Scientist: The target is a ribosomal-protein-serine N-acetyltransferase from Salimicrobium, and the site spans helices, strands and loops rich in aromatic side chains.

The target sequence is: MFVRKVDEKTELRLVEFFDAGELFEIVEEERHYLQTWLPWVENTREVQDMENAIRNFRRGYAEYESMTAVVLFQGKIVGVVSFNELDWKNRTTYIGYWLRREYQGRGIITKSVKSLITFAFSSFGMNKVIIRASVANETSRAVAERLGFTKEGVSRSGAHMNNRFIDQIIYGILKKNGNKFANSLAIIYNLR

The starting design, a 64-residue minibinder, is: GIDELRFDPDGDDVVVRVRSAGRSLSFTLSGHLDDAASVSDQLRERFNADVFIEVLLAIEEYLS

The two are predicted to dock like this:
């Protein structure tokens, strides 16, 4: 099973069917906040909807197309991070994420996304990681900017969300631009 | 899951031995073992996603 320790209190674990109840409870408690930026929230009305979503995540993982992990903080699910798309031919992947509101401002998502970027470059052998964020989603954009992503452009009307077409900023980071992550670790631990 | 996983050196190569679901498989992981794309491609070609992830994480530890 995929498990990745991020820090003393935080780890990432591949989503499992038994997570459905806990994930659905989070959506019910934070629906208004999450729905602003996550269009799937509107259609997640019963635990069975979450079970179906997890089935789709597990299918994408089995097909080598995606990989969705829960963010565990002190053993509780506080959010999700994922490779939304794995393109093995072109060696690119997109990272998506969300975090419960009360757990924001603690570096949890930034560290979790950094861990996935390292995994993508060092383990999967990806060349490029991409984050797409609504131009209005300051919290999501701040994660990419703190991690040193390049703003590559704007996808005009790039998503349909809440009966609107929205512009998305495209952020990219290349393996060689991420040498800071890999080379610093290699200097300390893997000079082989 | 995986019941047994073993890595044996073979010159510059590594023999990967896996027992899972009552089947045993071995193959030689070869070429550029310092290239994550090469290693992940060879493993993806041989295993389903669950076995792939477990072997990938274990070989990374073995090679480090």
């Amino acid at each position: 099973m995929f498990v990745r320790k991020v820090d003393e209190k935080t780890e990432l674990r591949l989503v499992e069917f038994f997570d459905a109840g806990e994930l659905f409870e989070i959506v019910e408690e934070e629906r208004h906040y999450l729905q602003t930026w996550l269009p799937w929230v509107e259609n997640t009305r019963e635990v069975q909807d979450m079970e179906n979503a997890i089935r789709n995540f597990r299918r994408g993982y089995a097909e080598y197309e995606s990989m969705t992990a829960v963010v565990l903080f002190q053993g509780k699910i506080v959010g999700v991070v994922s490779f939304n798309e794995l393109d093995w031919k072109n060696r690119t992947t997109y990272i998506g994420y969300w975090l419960r509101r009360e757990y924001q401002g603690r570096g949890i998502i930034t560290k979790s996304v950094k861990s996935l970027i390292t995994f993508a470059f060092s383990s999967f052998g990806m060349n490029k990681v991409i984050i797409r964020a609504s131009v209005a989603n300051e919290t999501s954009r701040a994660v990419a900017e703190r991690l040193g992503f390049t703003k590559e452009g704007v996808s005009r009307s790039g998503a349909h969300m809440n009966n609107r077409f929205i512009d998305q900023i495209i952020y990219g980071i290349l393996k060689k631009n991420g040498n800071k992550f890999a080379n610093s670790l290699a200097i300390i631990y893997n000079l082989r | 899951g995986i019941d047994e996983l073993r890595f044996d050196p073979d010159g510059d190569d590594v023999v990967v031995r896996v027992r899972s679901a009552g089947r045993s498989l071995s193959f030689t992981l070869s070429g550029h073992l310092d290239d994550a794309a090469s290693v992940s491609d060879q493993l993806r070609e041989r295993f389903n996603a669950d076995v792939f992830i477990e072997v990938l994480l274990a070989i990374e530890e073995y090679l480090s």

How do they meet?

Colleague: Every structure and binding outcome we discuss is a computational prediction, with nothing measured. The binder's third helix lays A49, F52, I53, L56 and L57 across a patch that includes target F2, Y61, Y64, W88, F119 and F124. Its second helix and the connecting loop add further contacts.

Scientist: True or false: relative to the starting design, S40N would favor binding.

Colleague: False; it is predicted to disfavor binding. S40, in the binder's second helix, rests against target F124 and hydrogen-bonds to its backbone. Asparagine does the same and adds a bond to the backbone of target S123, but the pose shifts and binder A37 leaves target G125. An extra hydrogen bond need not mean a better fit.

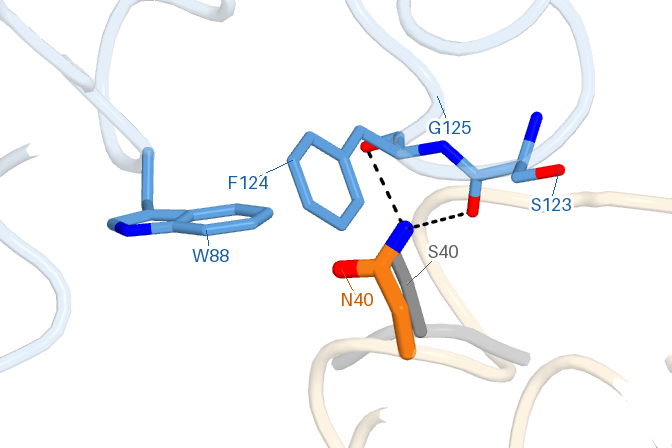
S40N near target S123, F124 and G125, with the old side chain gray, the new one orange and target residues blue. In every panel, a dashed line is a polar contact in that particular model; the text goes by what most predictions agree on, which may be fewer bonds.

Scientist: How does the A49L+F52W mutant fare against the starting design?

Colleague: It fares far worse in the predictions. Both third-helix positions keep their neighbors, but the pose shifts, and backbone hydrogen bonds disappear from binder 49 to target Y61 and from binder N48 to target Y64. The added bulk may unseat the helix, though this pair cannot separate the swaps.

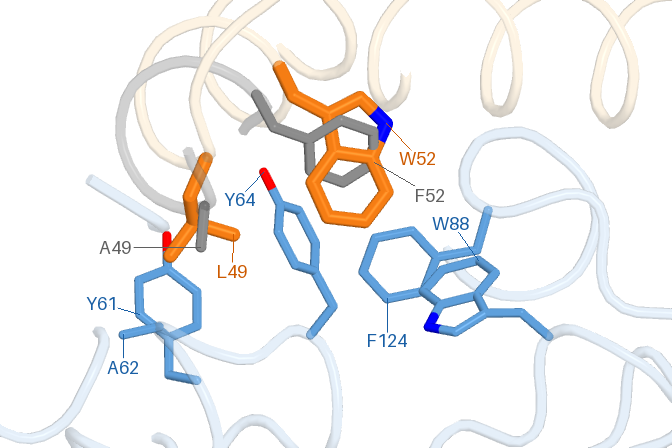
A49L+F52W beside target Y61, A62, Y64, W88 and F124.

Scientist: Would R44Y+L56F help or hurt the interaction?

Colleague: It is predicted to hurt badly. Binder R44, in the second helix, lies against target Y64 and W88, while L56, in the third, meets target S123 and F124. The mutant cannot be placed reliably, so there are no new contacts to interpret.

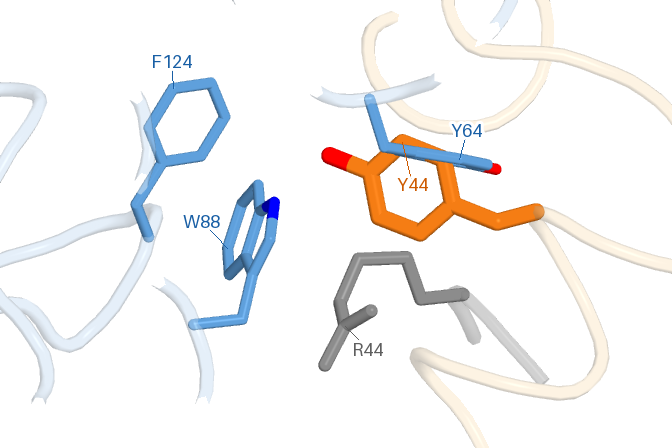
R44Y laid onto the earlier design's pose, near target Y64, W88 and F124.

Scientist: Does binding survive S40L intact?

Colleague: Yes, and predicted binding improves, making this the best design so far. Leucine gives up serine's hydrogen bond but stays against target F124 and reaches target Y189, plausibly a good setting for a nonpolar side chain. The pose shifts too: binder L57 meets target F2, and binder E60 trades its hydrogen bond with target S123 for a salt bridge with target R4.

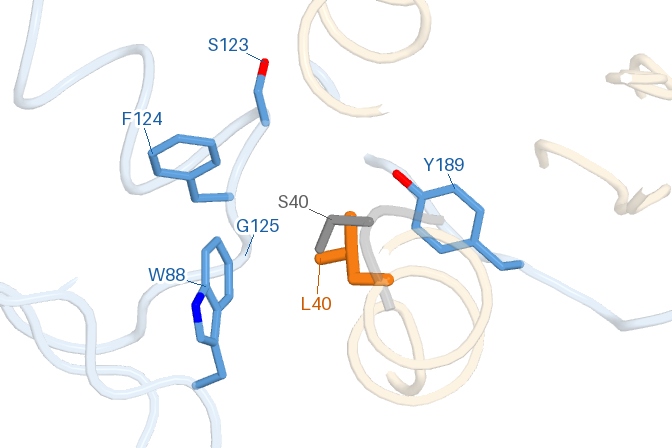
S40L with target W88, F124 and Y189.

Scientist: Characterise the binding outcome of adding T28S+H32F.

Colleague: Improved binding is predicted, and both swaps carry forward. Binder 28, a strand residue before the swap, loses its backbone pairing with target N190. Binder 32, in the first helix, leaves target I188 and just grazes S123. In the shifted pose, binder D13 hydrogen-bonds to target Y189 and binder L63 leans on that ring. The gain may come from this repositioning, with neither swap isolated.

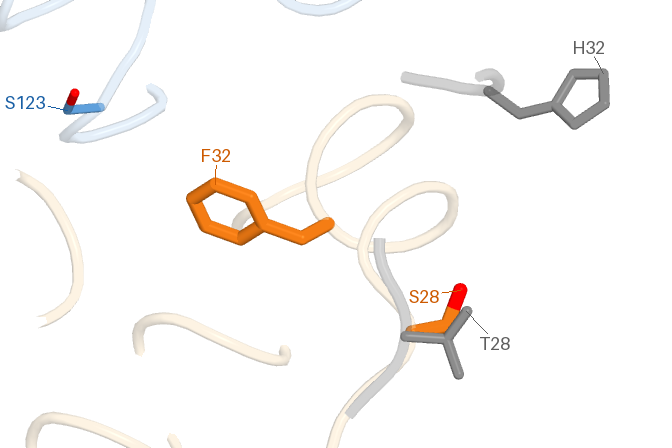
T28S+H32F near target S123, with the old binder laid onto the new pose.

Scientist: Rate P9R: helps, hurts, or neutral?

Colleague: Neutral, as modelled, and it is not kept. Neither proline nor arginine at this spot in the binder's first strand makes lasting contact with the target. Binder Y62 gains a backbone hydrogen bond to target R192, without evident benefit.

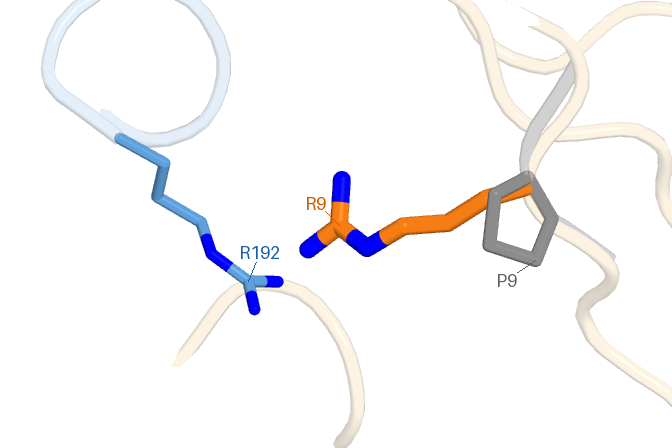
P9R shown with target R192.

Scientist: True or false: relative to the best design so far, E54H+Y62P would favor binding.

Colleague: False; it is expected to disfavor binding strongly. In the binder's third helix, position 54 loses its faint contact with target M1, and 62 brushes target I188 instead of R192. Binder F52 also loses target F124, and binder L63 loses target L185. Proline lacks the backbone NH that helices use, so it may distort this one, although H54 could contribute.

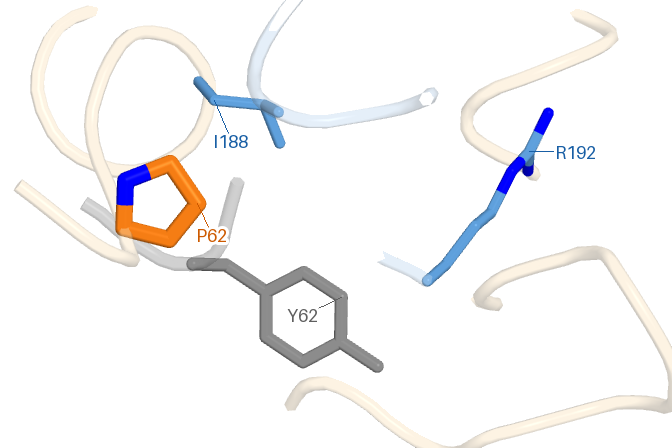
Y62P near target I188 and R192.

Scientist: How does L40I+F47E+L57V fare?

Colleague: Far worse, by prediction. Binder I40 keeps target F124 and adds W88, and E47, in the binder's loop, preserves the backbone bond to target Y64. The shorter V57 holds target F119 but loses F2, and binder D13 lets go of target Y189. These modest changes do not clearly explain so large a drop.

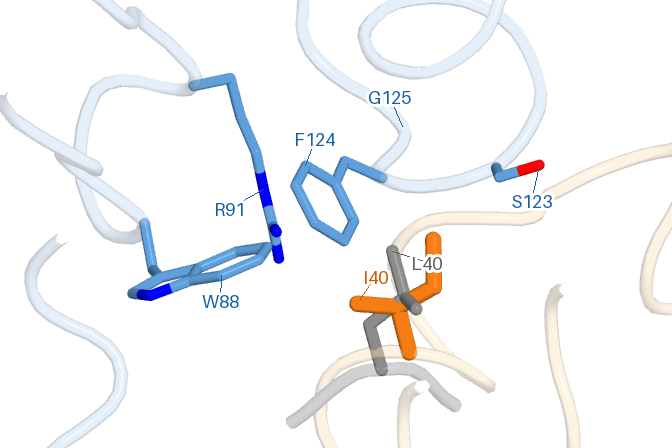
L40I among target W88, R91 and F124.

Scientist: Would A21G+L40T+E54T help or hurt?

Colleague: Help, according to the predictions, and this becomes the best design so far. Binder T40 stays against target F124, while its hydroxyl allows hydrogen bonds to that residue's backbone and to target R91. Binder A37 also settles against R91. Binder loop position 21 has no stable contact either way, and 54 still only skims target M1. Threonine at 40 is the likeliest contributor, but that is an inference.

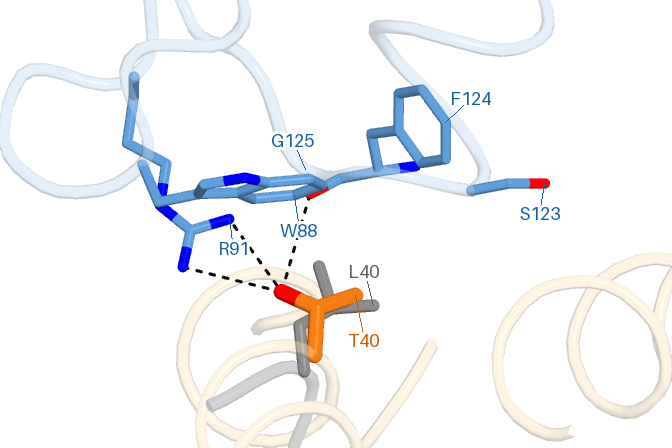
L40T among target W88, R91 and F124.

Scientist: Does binding come through D50L intact?

Colleague: No, predicted binding weakens. D50, early in the binder's third helix, hydrogen-bonds to target Y61. Leucine's side chain cannot, and it only grazes target M1 and Y61. Backbone bonds from binder A49 to target Y61 and binder V14 to target Y189 also go. The aspartate probably helps anchor this end of the helix.

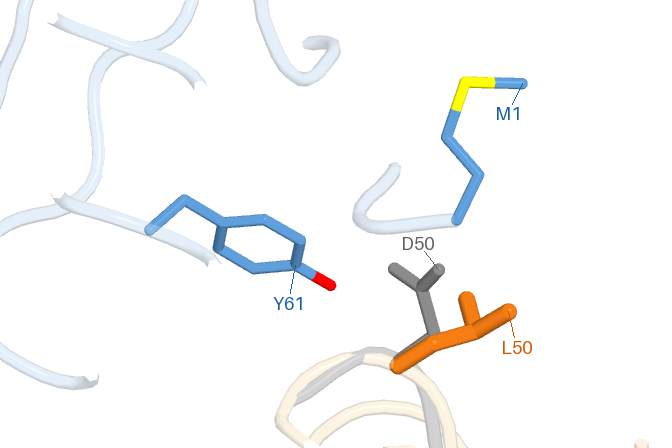
D50L beside target M1 and Y61.

Scientist: How would you characterise F32H+T40S+F52L?

Colleague: Impaired binding, as computed. Binder S40 keeps threonine's contacts, but H32 loses the contact F32 has with target S123. Binder L52 retains only target Y64, giving up W88 and F124, and binder D13 and V14 lose their bonds to target Y189. An underfilled aromatic pocket is a plausible cause, though the swaps come together.

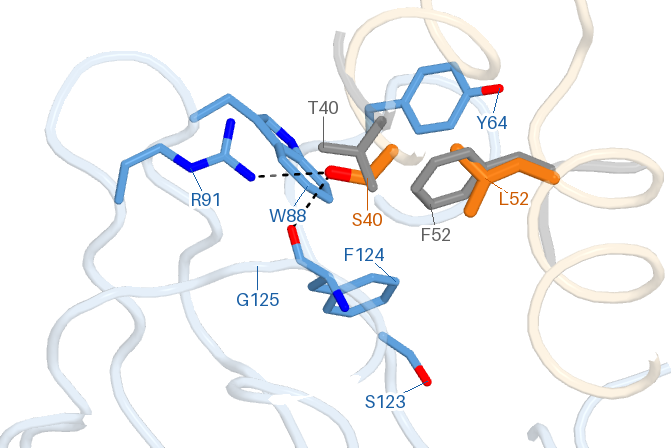
T40S and F52L with target Y64, W88, R91 and F124.

Scientist: Rate D50I+Y62L: helps, hurts, or neutral?

Colleague: Hurts, and the predicted loss is large. Binder I50 reduces the hydrogen bond with target Y61 to a glancing touch, much as leucine does. Binder L62 lies against target L191, abandoning tyrosine's contact and backbone bond with target R192. Binder L33 and L63 also lose target A186 and L185, respectively. Both ends of the third helix seem to suffer.

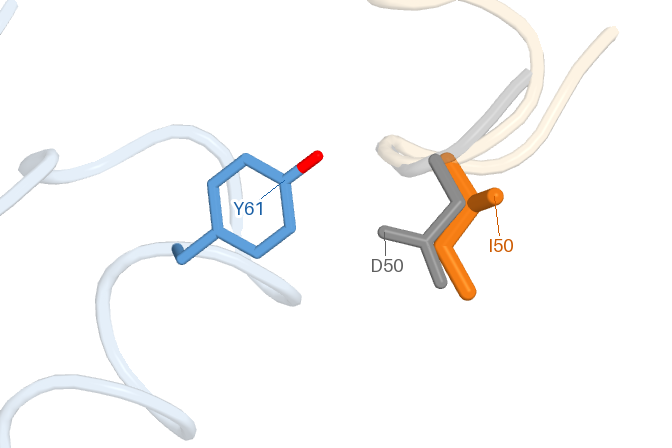
D50I beside target Y61.

Scientist: True or false: F52Y would favor binding.

Colleague: False; modelled binding is weaker. The ring still sits among target Y64, W88 and F124, but binder T40 loses its hydrogen bonds to target R91 and F124, and binder F32 leaves target S123. Accommodating the added hydroxyl may disturb those other contacts.

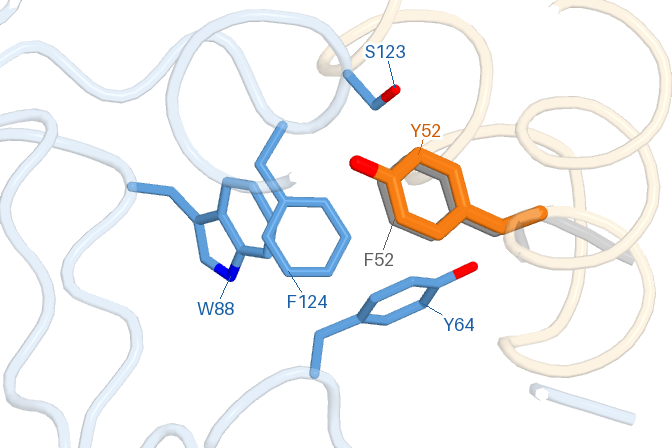
F52Y among target Y64, W88, S123 and F124.

Scientist: How does F32Y fare compared with the best design so far?

Colleague: About equally in the predictions, so F32 stays. Where phenylalanine rests against target S123, tyrosine hydrogen-bonds to its backbone, and binder E60 also gains a bond to S123. These bonds may merely repay the cost of taking polar groups out of water.

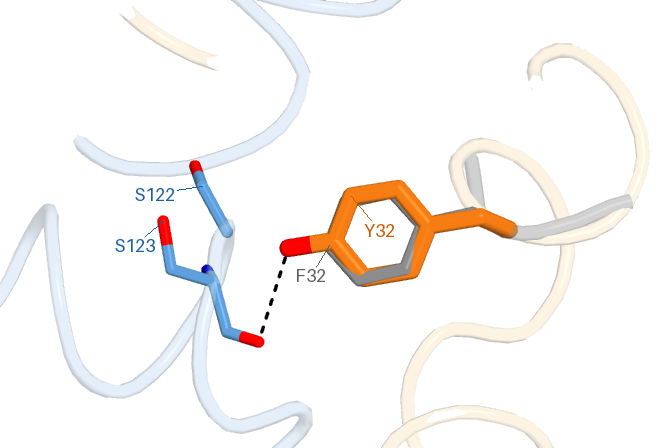
F32Y near target S122 and S123.

Scientist: Would V14Y help or hurt the interaction?

Colleague: Neither, really, as predicted, and it is not kept. V14, in the binder's second strand, hydrogen-bonds to target Y189 through its backbone. Tyrosine makes only slight contact there, so the larger ring apparently finds little useful surface.

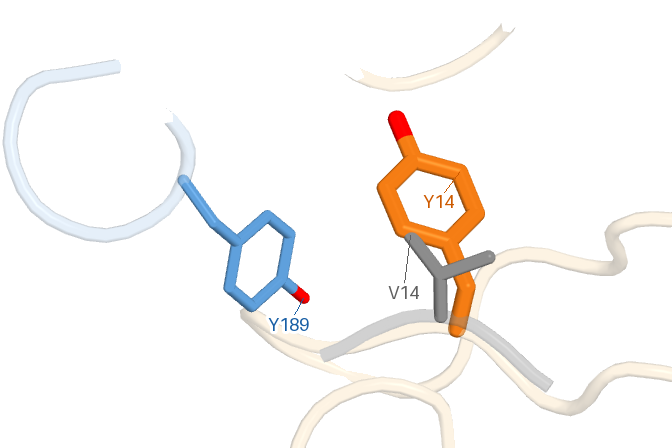
V14Y beside target Y189.

Scientist: Does binding survive F52W on its own?

Colleague: No, it is predicted to weaken sharply. Tryptophan keeps target Y64 and W88 but loses F124, while binder D13, V14 and L29 lose contacts with target Y189. The pocket seems fitted to phenylalanine's size and shape. This swap could also account for the A49L+F52W result, although that mutant has a different background.

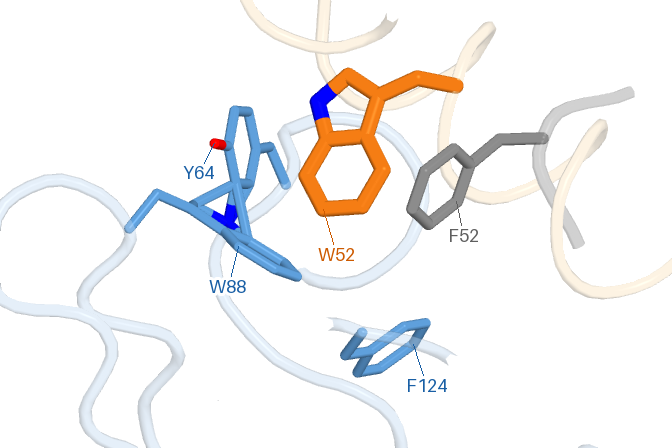
F52W among target Y64, W88 and F124.

Scientist: Characterise the binding outcome of Y62F.

Colleague: Essentially unchanged binding is predicted, and Y62 stays. Without the hydroxyl, binder 62 only brushes target R192 and loses its backbone bond there. Binder L33 and L57 slip off target A186 and F2, while binder E60 gains a bond to target S123. The hold on R192 appears dispensable.

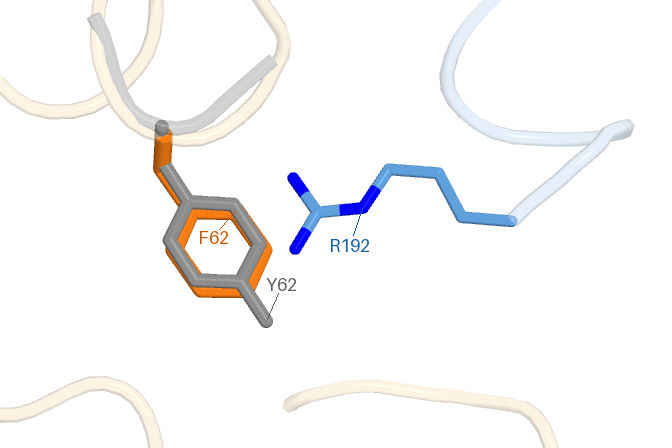
Y62F beside target R192.

Scientist: And F47Y+L57V: helps, hurts, or neutral?

Colleague: Neutral by prediction, and neither swap is kept. Binder Y47 preserves the loop's backbone bond to target Y64. Binder V57 gives up leucine's close fit with target F2 and F119, merely skimming M1 and F2. Since valine is tolerated here, the drop with L40I+F47E+L57V may owe more to its other swaps or to their combination.

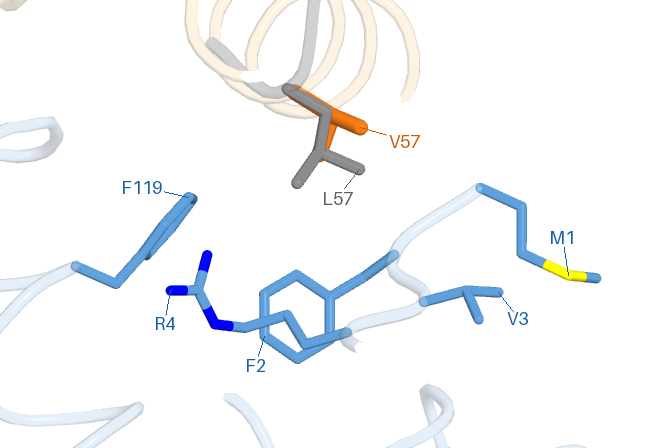
L57V near target M1, F2, R4 and F119.

Scientist: Which design is best overall?

Colleague: The one carrying A21G+T28S+H32F+S40T+E54T relative to the start. It is predicted to bind far better than the starting design, with a confidently modelled interface.

Its sequence is: GIDELRFDPDGDDVVVRVRSGGRSLSFSLSGFLDDAASVTDQLRERFNADVFITVLLAIEEYLS

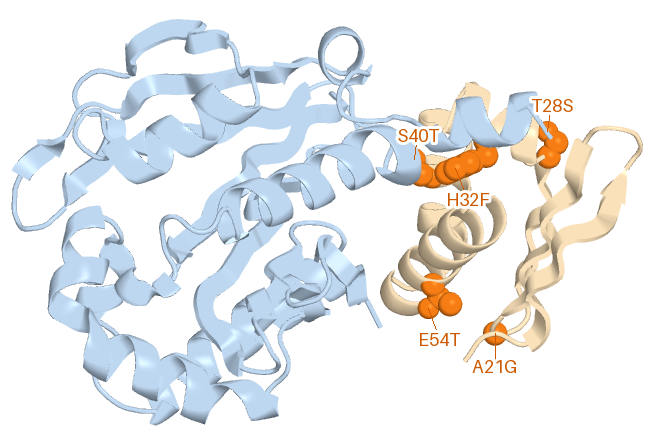
The final complex, with the target pale blue, the binder pale orange and side chains that differ from the start as orange spheres.

Scientist: What does this target want from a binder?

Colleague: The predictions favor a nonpolar helix face, binder A49, F52, I53, L56 and L57, across the target's aromatic patch. The clearest preferences are phenylalanine at binder 52, among target Y64, W88 and F124, and aspartate at binder 50, bonding to target Y61. At binder 40, leucine beats serine and asparagine trails it, while the best design uses threonine to combine contact with hydrogen bonds.

Around that core, the binder's loop backbone holds target Y64, binder D41 and E60 form salt bridges with target R91 and R4, and binder D13, V14, L29, L33 and L63 gather around target Y189. Binder positions 9, 14, 32 and 62 each tolerate some change.

The predictions argue against a larger or hydroxyl-bearing ring at 52 and an aliphatic side chain at 50. With less certainty, because they appear only in combinations, they also discourage leucine at 52, glutamate at 47, aromatics at 44 and 56, and proline in the third helix.